# Shaping an antibody against a Bdellovibrio VOC family protein

A tyrosine, with a ring to pack against and a hydroxyl to hydrogen-bond, marks this site on a VOC family protein from an unclassified Bdellovibrio. The binder is an antibody Fv. All structures and binding changes here come from a model judging predicted interfaces, not from measurement.

Target sequence: MFNWVELAANDISRAMTFYEKSFDLKFKLEEMGPLKLAFFPSGNMKEYGASGALVKGPGYKPSHDGTLPYIPVQDIEAALRKVSDNGGKILSGKKSIGQYGNIGIFEDTEGNRVGLHSM

Starting Fv: VH: QVQLQESGPGLVKPSETLSLTCTVSGGSDEFYVFSWIRQPPGKGLEWIGYILSIGSAGYNPSLKSRVTISVDTAKNQFSLNLNSVTAADTAVYYCARESLILEEEDNAIYYTIVWGQGTPVTVSS VL: DIVMTQSPLSLPVTPGEPASMSCRSSQSLLDSNGNNFLDWYLQKPGQSPQLLIYLGSKRASGVSDRFSGSGSGTNFTLKISRVEAEDVGVYYCMQKLKPPETFGPGTKVDIK

Predicted structure:
Amino acid sequence: MFNWVELAANDISRAMTFYEKSFDLKFKLEEMGPLKLAFFPSGNMKEYGASGALVKGPGYKPSHDGTLPYIPVQDIEAALRKVSDNGGKILSGKKSIGQYGNIGIFEDTEGNRVGLHSM
Amino acid sequence: QVQLQESGPGLVKPSETLSLTCTVSGGSDEFYVFSWIRQPPGKGLEWIGYILSIGSAGYNPSLKSRVTISVDTAKNQFSLNLNSVTAADTAVYYCARESLILEEEDNAIYYTIVWGQGTPVTVSS
Amino acid sequence: DIVMTQSPLSLPVTPGEPASMSCRSSQSLLDSNGNNFLDWYLQKPGQSPQLLIYLGSKRASGVSDRFSGSGSGTNFTLKISRVEAEDVGVYYCMQKLKPPETFGPGTKVDIK
């Protein structure tokens, strides 16, 4: 489990647009030294103190490697349609994990692997 | 390799709160479920509840009014609090961590689970 | 709650011979993807439970291929192709399709 999630972005404007349109979010872009960060709104991830950002800068390269962050949604299939409509790729459609709900996996416009979870 | 260790008092007085901690070491899986399970002396296993890596928790309805499971990610720990205990809560308490791995190529779900060694708890005056 | 039952409750075995035990659930354990959310555990004397089979038929990592799970819906079978002395303990089936997770009463396997 992690308290802070970072998703690398090659084109931070493109990444911001993708997530804003796919998940009805608004980012605030900030600079911290050589880095540009677009912070996820804290509401959906706040229960565990978790936060996150899109990050452009030295040392940040999009990949399928590393920790797979999950975004809670109400409807995985609807979320995957929005992901696909806004330039992402569906890697795994809705799959049941029993009493723990359902998951799906997509690749964002930057090449990061991201999960979805619903009950 | 993931390892789990329960810790907490082995003796709790009736009406007090049982508090247990499970320390997790190792592991970097995609989706985690942290669970508590108990086994009364000479009896079978009873699921207490779970908490998901993404925050959702679920509890056995028979215990729901008295139980809380929480995670401290900074310490790699998850905890059980069980309020208002009675002799019926005497058991060995196990923590467990379930991991789901989704293989991209065949789209198959693989499960692994690791249990702690168990910690006996006696509720007695 | 989904009620799990197991038979036999006591299973004396002879090393080198096959063994079989069954588990039934009060509701189907198939989900919408066709997976059976049924696990088999072995609890050896003095130890915590260890996973043998998940999703009805998949063998857990590190578990001997002498163990196999089969069945679907409400009826499940665990087989040991050749019993060894280390197989002594209580075998539990467990469902995790719907909360609360529920365990069967166990099948106690002992050497004759």

Numbering runs sequentially along each chain. Binder residues carry VH or VL; unprefixed residues belong to the target. Initially, VH V33, VH Y50 and VH L52 surround that tyrosine, Y100, while CDR-H3 and the VL loops meet the neighbouring stretch from K95 to Q99.

## Trial 1

Together, VH E30→G, VH L52→V and VL D31→F are predicted to be very harmful. The leucine lies against Y100, whereas the acidic residues only graze the target. Shorter valine may fall short of the ring, but the variant has no reliable pose to confirm this.

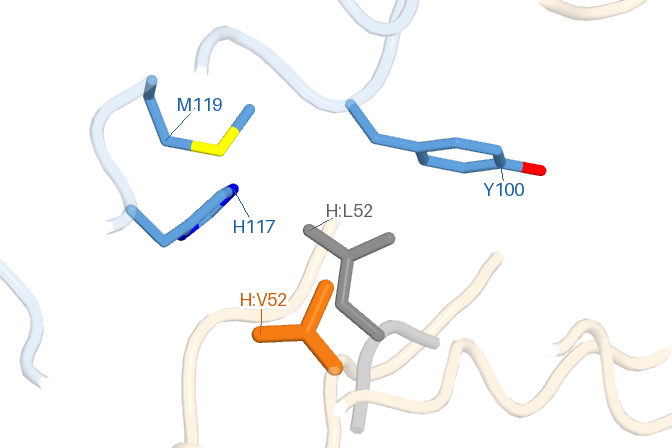
VH L52→V near Y100, H117 and M119, with the old side chain gray, the new one orange and target residues blue. Throughout, dashed lines are the polar contacts of just the one model drawn; the text follows the consensus of the predictions, so the two can differ.

## Trial 2

VH V33→I, VH F34→L, VH Y50→K and VL D31→W make a much poorer predicted binder. VH V33 and VH Y50 both touch Y100 in the running best. Extra bulk and a charge plausibly disturb that nonpolar enclosure, although the new contacts are uncertain.

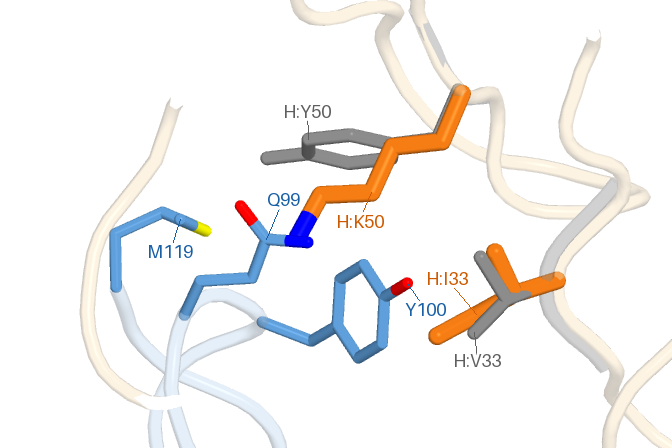
VH Y50→K and VH V33→I, overlaid on the earlier pose beside Q99, Y100 and M119.

## Trial 3

The combination of VH N107→Y, VL D31→H and VL E101→I is predicted to be neutral. VH Y107 keeps the backbone hydrogen bond to K95 and trades a bond to S92 for packing against L91, S92, I105 and R113. VL H31 bonds to target S96, but VL I101 cannot keep glutamate's bonds to Q99 and Y100. Gains and losses may cancel, and the starting design remains the running best.

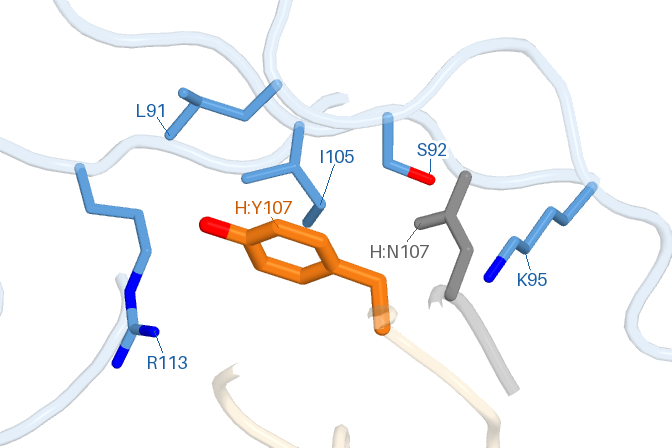
VH N107→Y among L91, S92, K95, I105 and R113.

## Trial 4

With VH L102→E and VL E101→L, the Fv is predicted to bind more weakly. No dependable pose emerges. VH L102 normally rests on K95 and I105, where burying a carboxylate could be costly. VL L101 cannot make glutamate's hydrogen bonds, though trial 3 tolerates a similar loss.

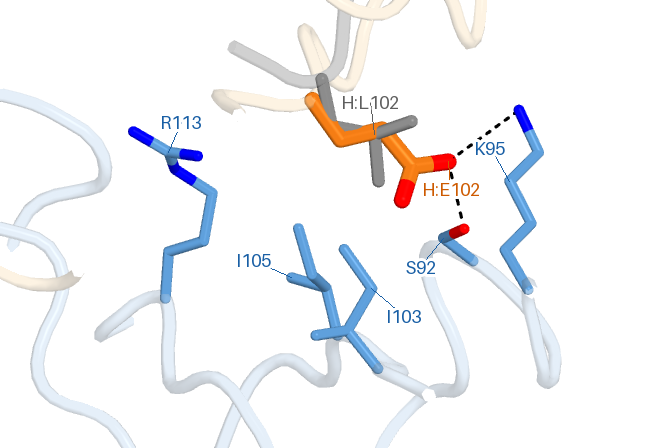
VH L102→E with S92, K95, I103, I105 and R113.

## Trial 5

Pairing VH G55→P with VH L100→G is predicted to be strongly deleterious. The first replacement restricts the CDR-H2 backbone near E47 and Y48; the second removes a CDR-H3 side chain covering I97. Either could matter, and the model cannot place the variant confidently.

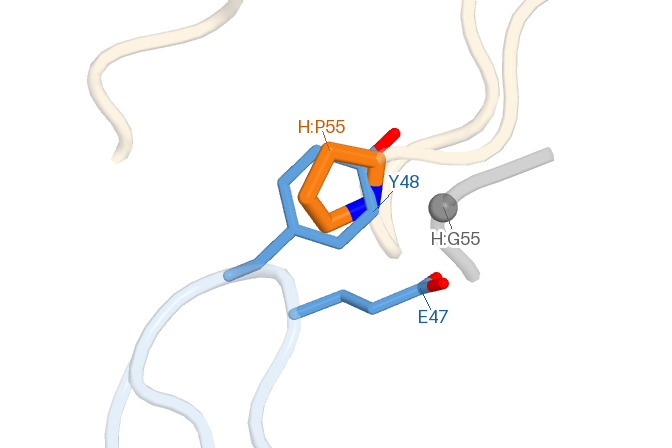
VH G55→P, superimposed on the earlier pose near E47 and Y48.

## Trial 6

A variant carrying VH G55→V, VH N107→Y, VL N33→Y and VL F37→M is predicted to bind far more weakly. In the running best, VL N33 bonds to the backbone of target S96, and VL F37 covers I97 and G98. Since trial 3 tolerates VH Y107, suspicion falls on these CDR-L1 changes or the lost glycine, but the new pose is unresolved.

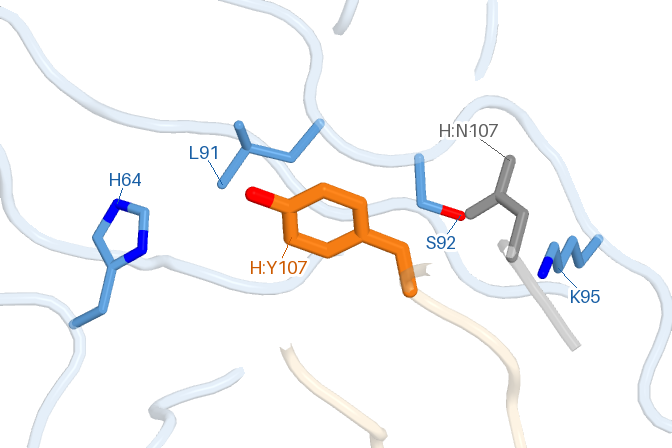
VH N107→Y beside H64, L91, S92 and K95.

## Trial 7

VH S35→A with VH L52→I is predicted to be harmless. Isoleucine preserves the packing on Y100, suggesting that a similarly sized aliphatic group suffices, and alanine gives up only a marginal touch on that tyrosine. Neither replacement is kept.

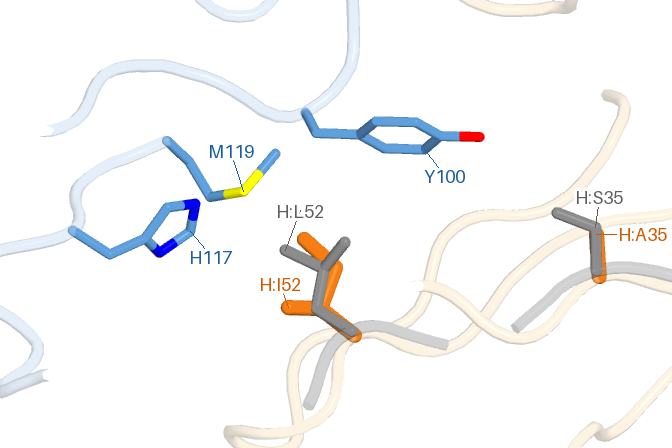
VH L52→I and VH S35→A with Y100, H117 and M119.

## Trial 8

VH V33→D, VH Y50→I and VH S56→A yield a poorer predicted binder. The original valine and tyrosine flank Y100, and the serine meets M119. Without a trustworthy pose, one can only infer that adding charge and removing an aromatic neighbour suit Y100 badly.

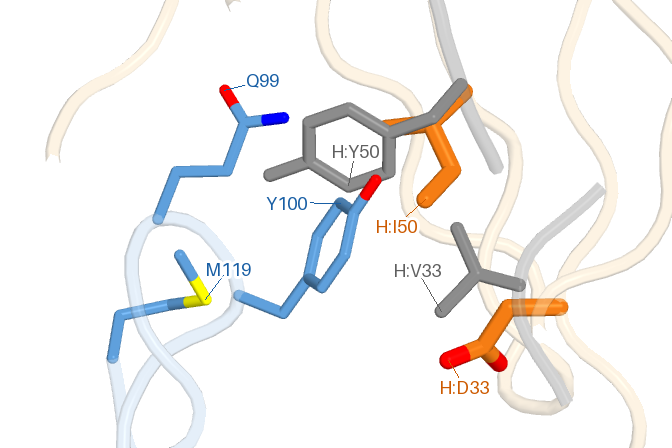
VH V33→D and VH Y50→I, laid onto the earlier pose by Q99, Y100 and M119.

## Trial 9

VL N33→D and VL F37→W are jointly predicted to be beneficial. Aspartate keeps the bond to the backbone of target S96 and now touches K95, whose positive charge should suit it. Tryptophan covers I97 and G98 as phenylalanine does, perhaps more fully, since glycine leaves room for a broad ring. This becomes the running best.

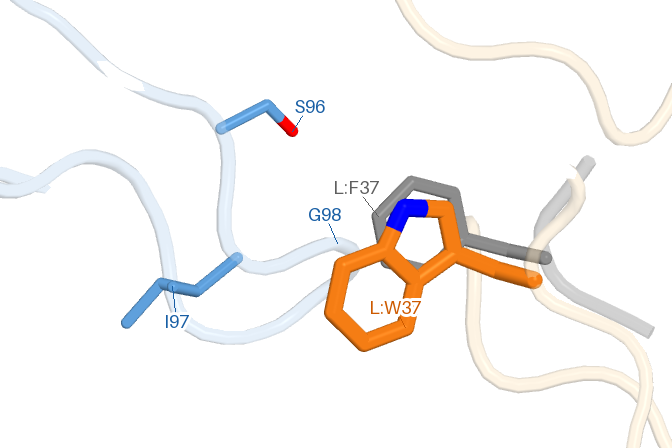
VL F37→W against target S96, I97 and G98.

## Trial 10

Introducing VH L52→Y, VH I54→W, VL W37→N and VL L97→Q is predicted to be very harmful. Large rings may crowd CDR-H2 where it meets Y100, Y48 and H117, while asparagine removes the aromatic cover over I97 and G98. VL L97 bonds to Q99 through its backbone, so its side chain may matter less. The variant's own contacts remain uncertain.

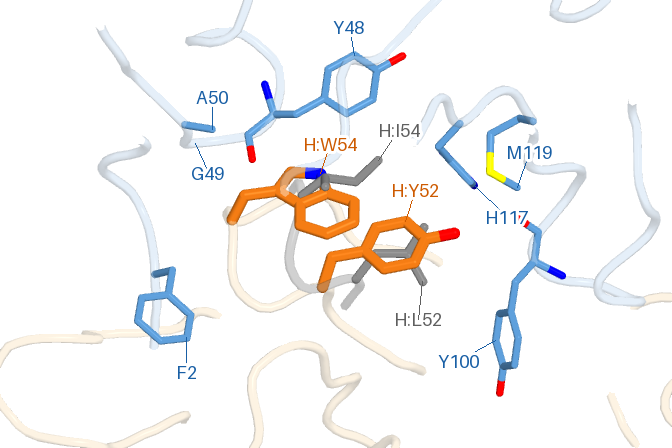
VH L52→Y and VH I54→W, overlaid on the earlier pose near Y48, Y100, H117 and M119.

## Trial 11

With VH I54→T, VH E104→P, VH I109→L and VL E101→S, the Fv is predicted to bind more tightly. VH T54 adds a hydrogen bond to its packing on H117. VH P104 exchanges a bond to H64 for nonpolar contact with L91 and I105, and VH L109 reaches I97 as well as K95. VL S101 still bonds to Q99 but releases Y100. The credit cannot be divided, and all four enter the running best.

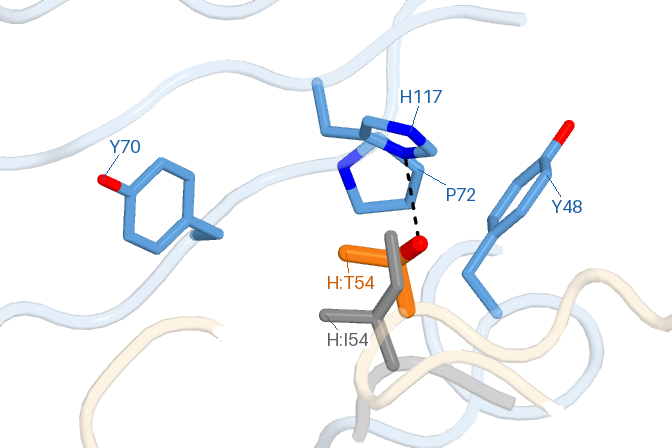
VH I54→T among Y48, Y70, P72 and H117.

## Trial 12

VH Y50→F, VH L52→Y, VH L102→K and VH P104→A produce a far poorer predicted binder. VH F50 still meets Y100. VH Y52 gains bonds to H117 and the Y100 backbone, but VH T54 loses H117 and VH S56 loses M119. VH K102 bonds to S92 yet leaves I103, and VH A104 abandons L91 and I105. New hydrogen bonds apparently fail to repay the disrupted packing.

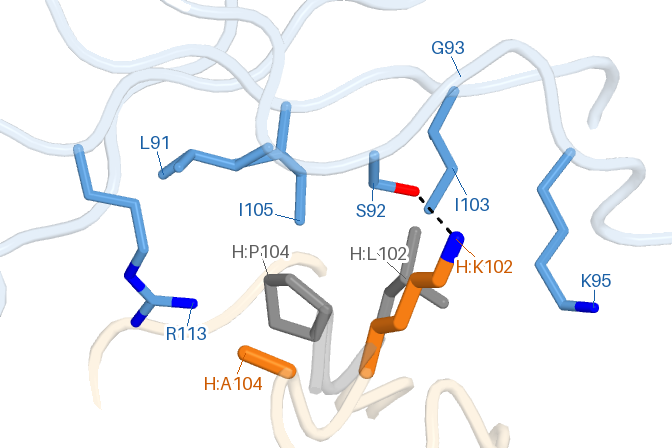
VH L102→K and VH P104→A near L91, S92, K95, I103 and I105.

## Trial 13

The set VH E30→G, VH L100→I and VL K96→S is predicted to be helpful, and is carried forward. VH G30 remains peripheral, VH I100 keeps I97 and Y100, and VL S96 retains the backbone bond with Q99. Beyond VH L102 now touching S92, the contacts offer little explanation.

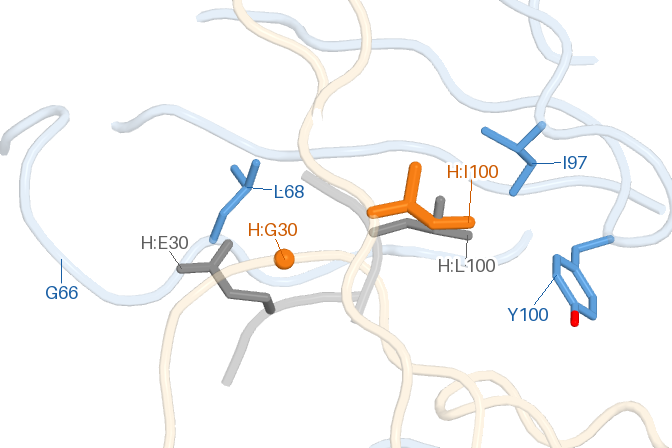
VH L100→I and VH E30→G with G66, L68, I97 and Y100.

## Trial 14

Combining VH D29→I with VH T54→Y is predicted to be deleterious. Isoleucine settles against G66, which aspartate only brushes. Tyrosine keeps a bond to H117 and reaches P72, but VH L52 and VH I100 lose Y100, and VH S56 loses M119. Peripheral contact may come at the centre's expense.

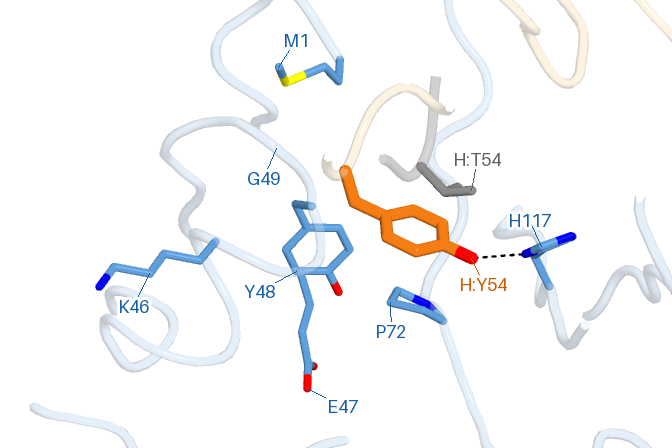
VH T54→Y beside E47, Y48, P72 and H117.

## Trial 15

VH S56→P and VL N35→D are predicted to be neutral as a pair. Proline meets M119 as serine does, and aspartate turns a glancing contact with K95 into a salt bridge. The cost of shedding water may offset that attraction. The running best stands.

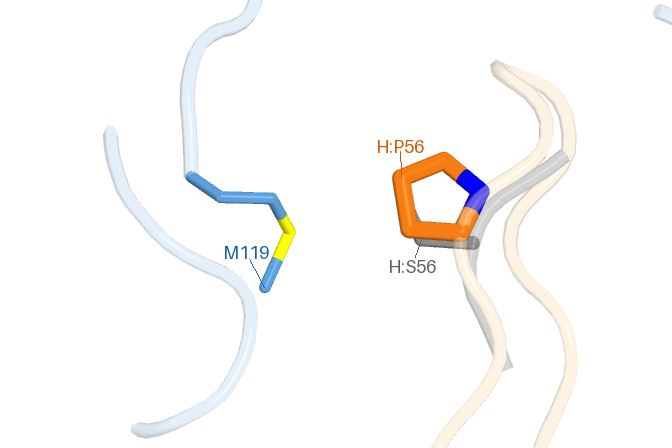
VH S56→P next to M119.

## Trial 16

VH T54→Y alongside VL S96→Y is predicted to be harmless, and is not adopted. VL Y96 preserves the backbone bond with Q99. VH Y54 bonds to H117 and lies against Y48 and P72, while VH L52 and VH S56 again lose their contacts. VH I100 keeps Y100 this time, which may explain the difference from trial 14, though neither trial isolates VH Y54.

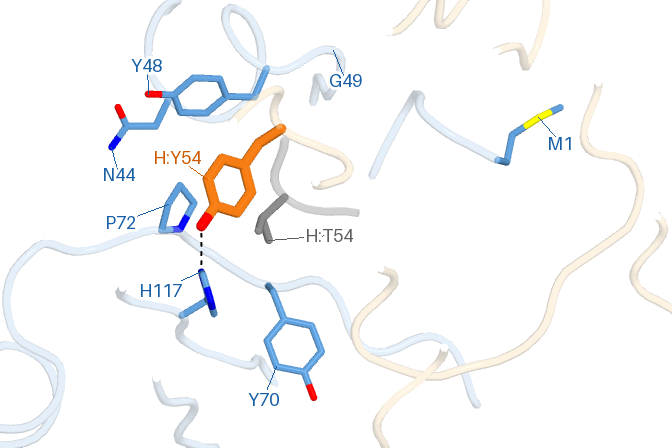
VH T54→Y with Y48, Y70, P72 and H117.

## What the predictions favor

The overall best is the design from trial 13, a far better predicted binder than the start. It carries VH E30→G, VH I54→T, VH L100→I, VH E104→P and VH I109→L, with VL N33→D, VL F37→W, VL K96→S and VL E101→S.

Final Fv: VH: QVQLQESGPGLVKPSETLSLTCTVSGGSDGFYVFSWIRQPPGKGLEWIGYILSTGSAGYNPSLKSRVTISVDTAKNQFSLNLNSVTAADTAVYYCARESIILEPEDNALYYTIVWGQGTPVTVSS VL: DIVMTQSPLSLPVTPGEPASMSCRSSQSLLDSDGNNWLDWYLQKPGQSPQLLIYLGSKRASGVSDRFSGSGSGTNFTLKISRVEAEDVGVYYCMQSLKPPSTFGPGTKVDIK

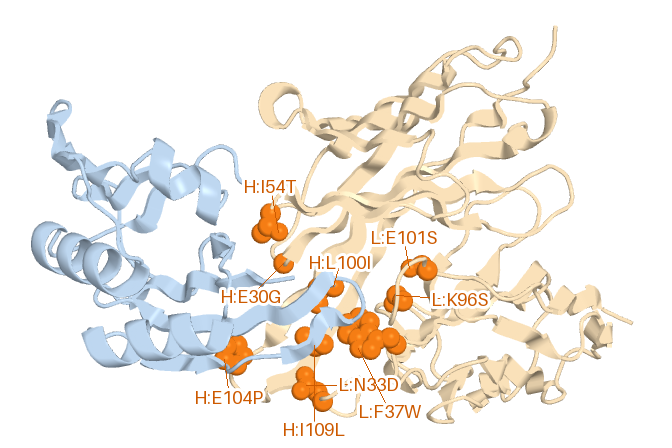
The final complex, with the target pale blue, the binder pale orange and side chains that differ from the start as orange spheres.

Because replacements arrive in groups, individual preferences are inferences. The predictions favor enclosing Y100 with aliphatic side chains at VH 33, 52 and 100 and an aromatic at VH 50, with VH E98 as a hydrogen-bond partner. They favor nonpolar cover for L91, I97, I103 and I105, supplied by VH F31, VH L102, VH P104 and VH L109, and a broad ring at VL 37 over I97 and G98.

Small polar residues suit the edges: VH T54 at H117, VL D33 near K95 and VL S101 at Q99, which VL 96 and 97 also hold through their backbones. The predictions argue against charge at VH 33, 50 or 102, resizing VH 52, replacing the glycine at VH 55, or stripping bulk from VH 100 or VL 37. They favor preserving this packing over adding hydrogen bonds at its expense.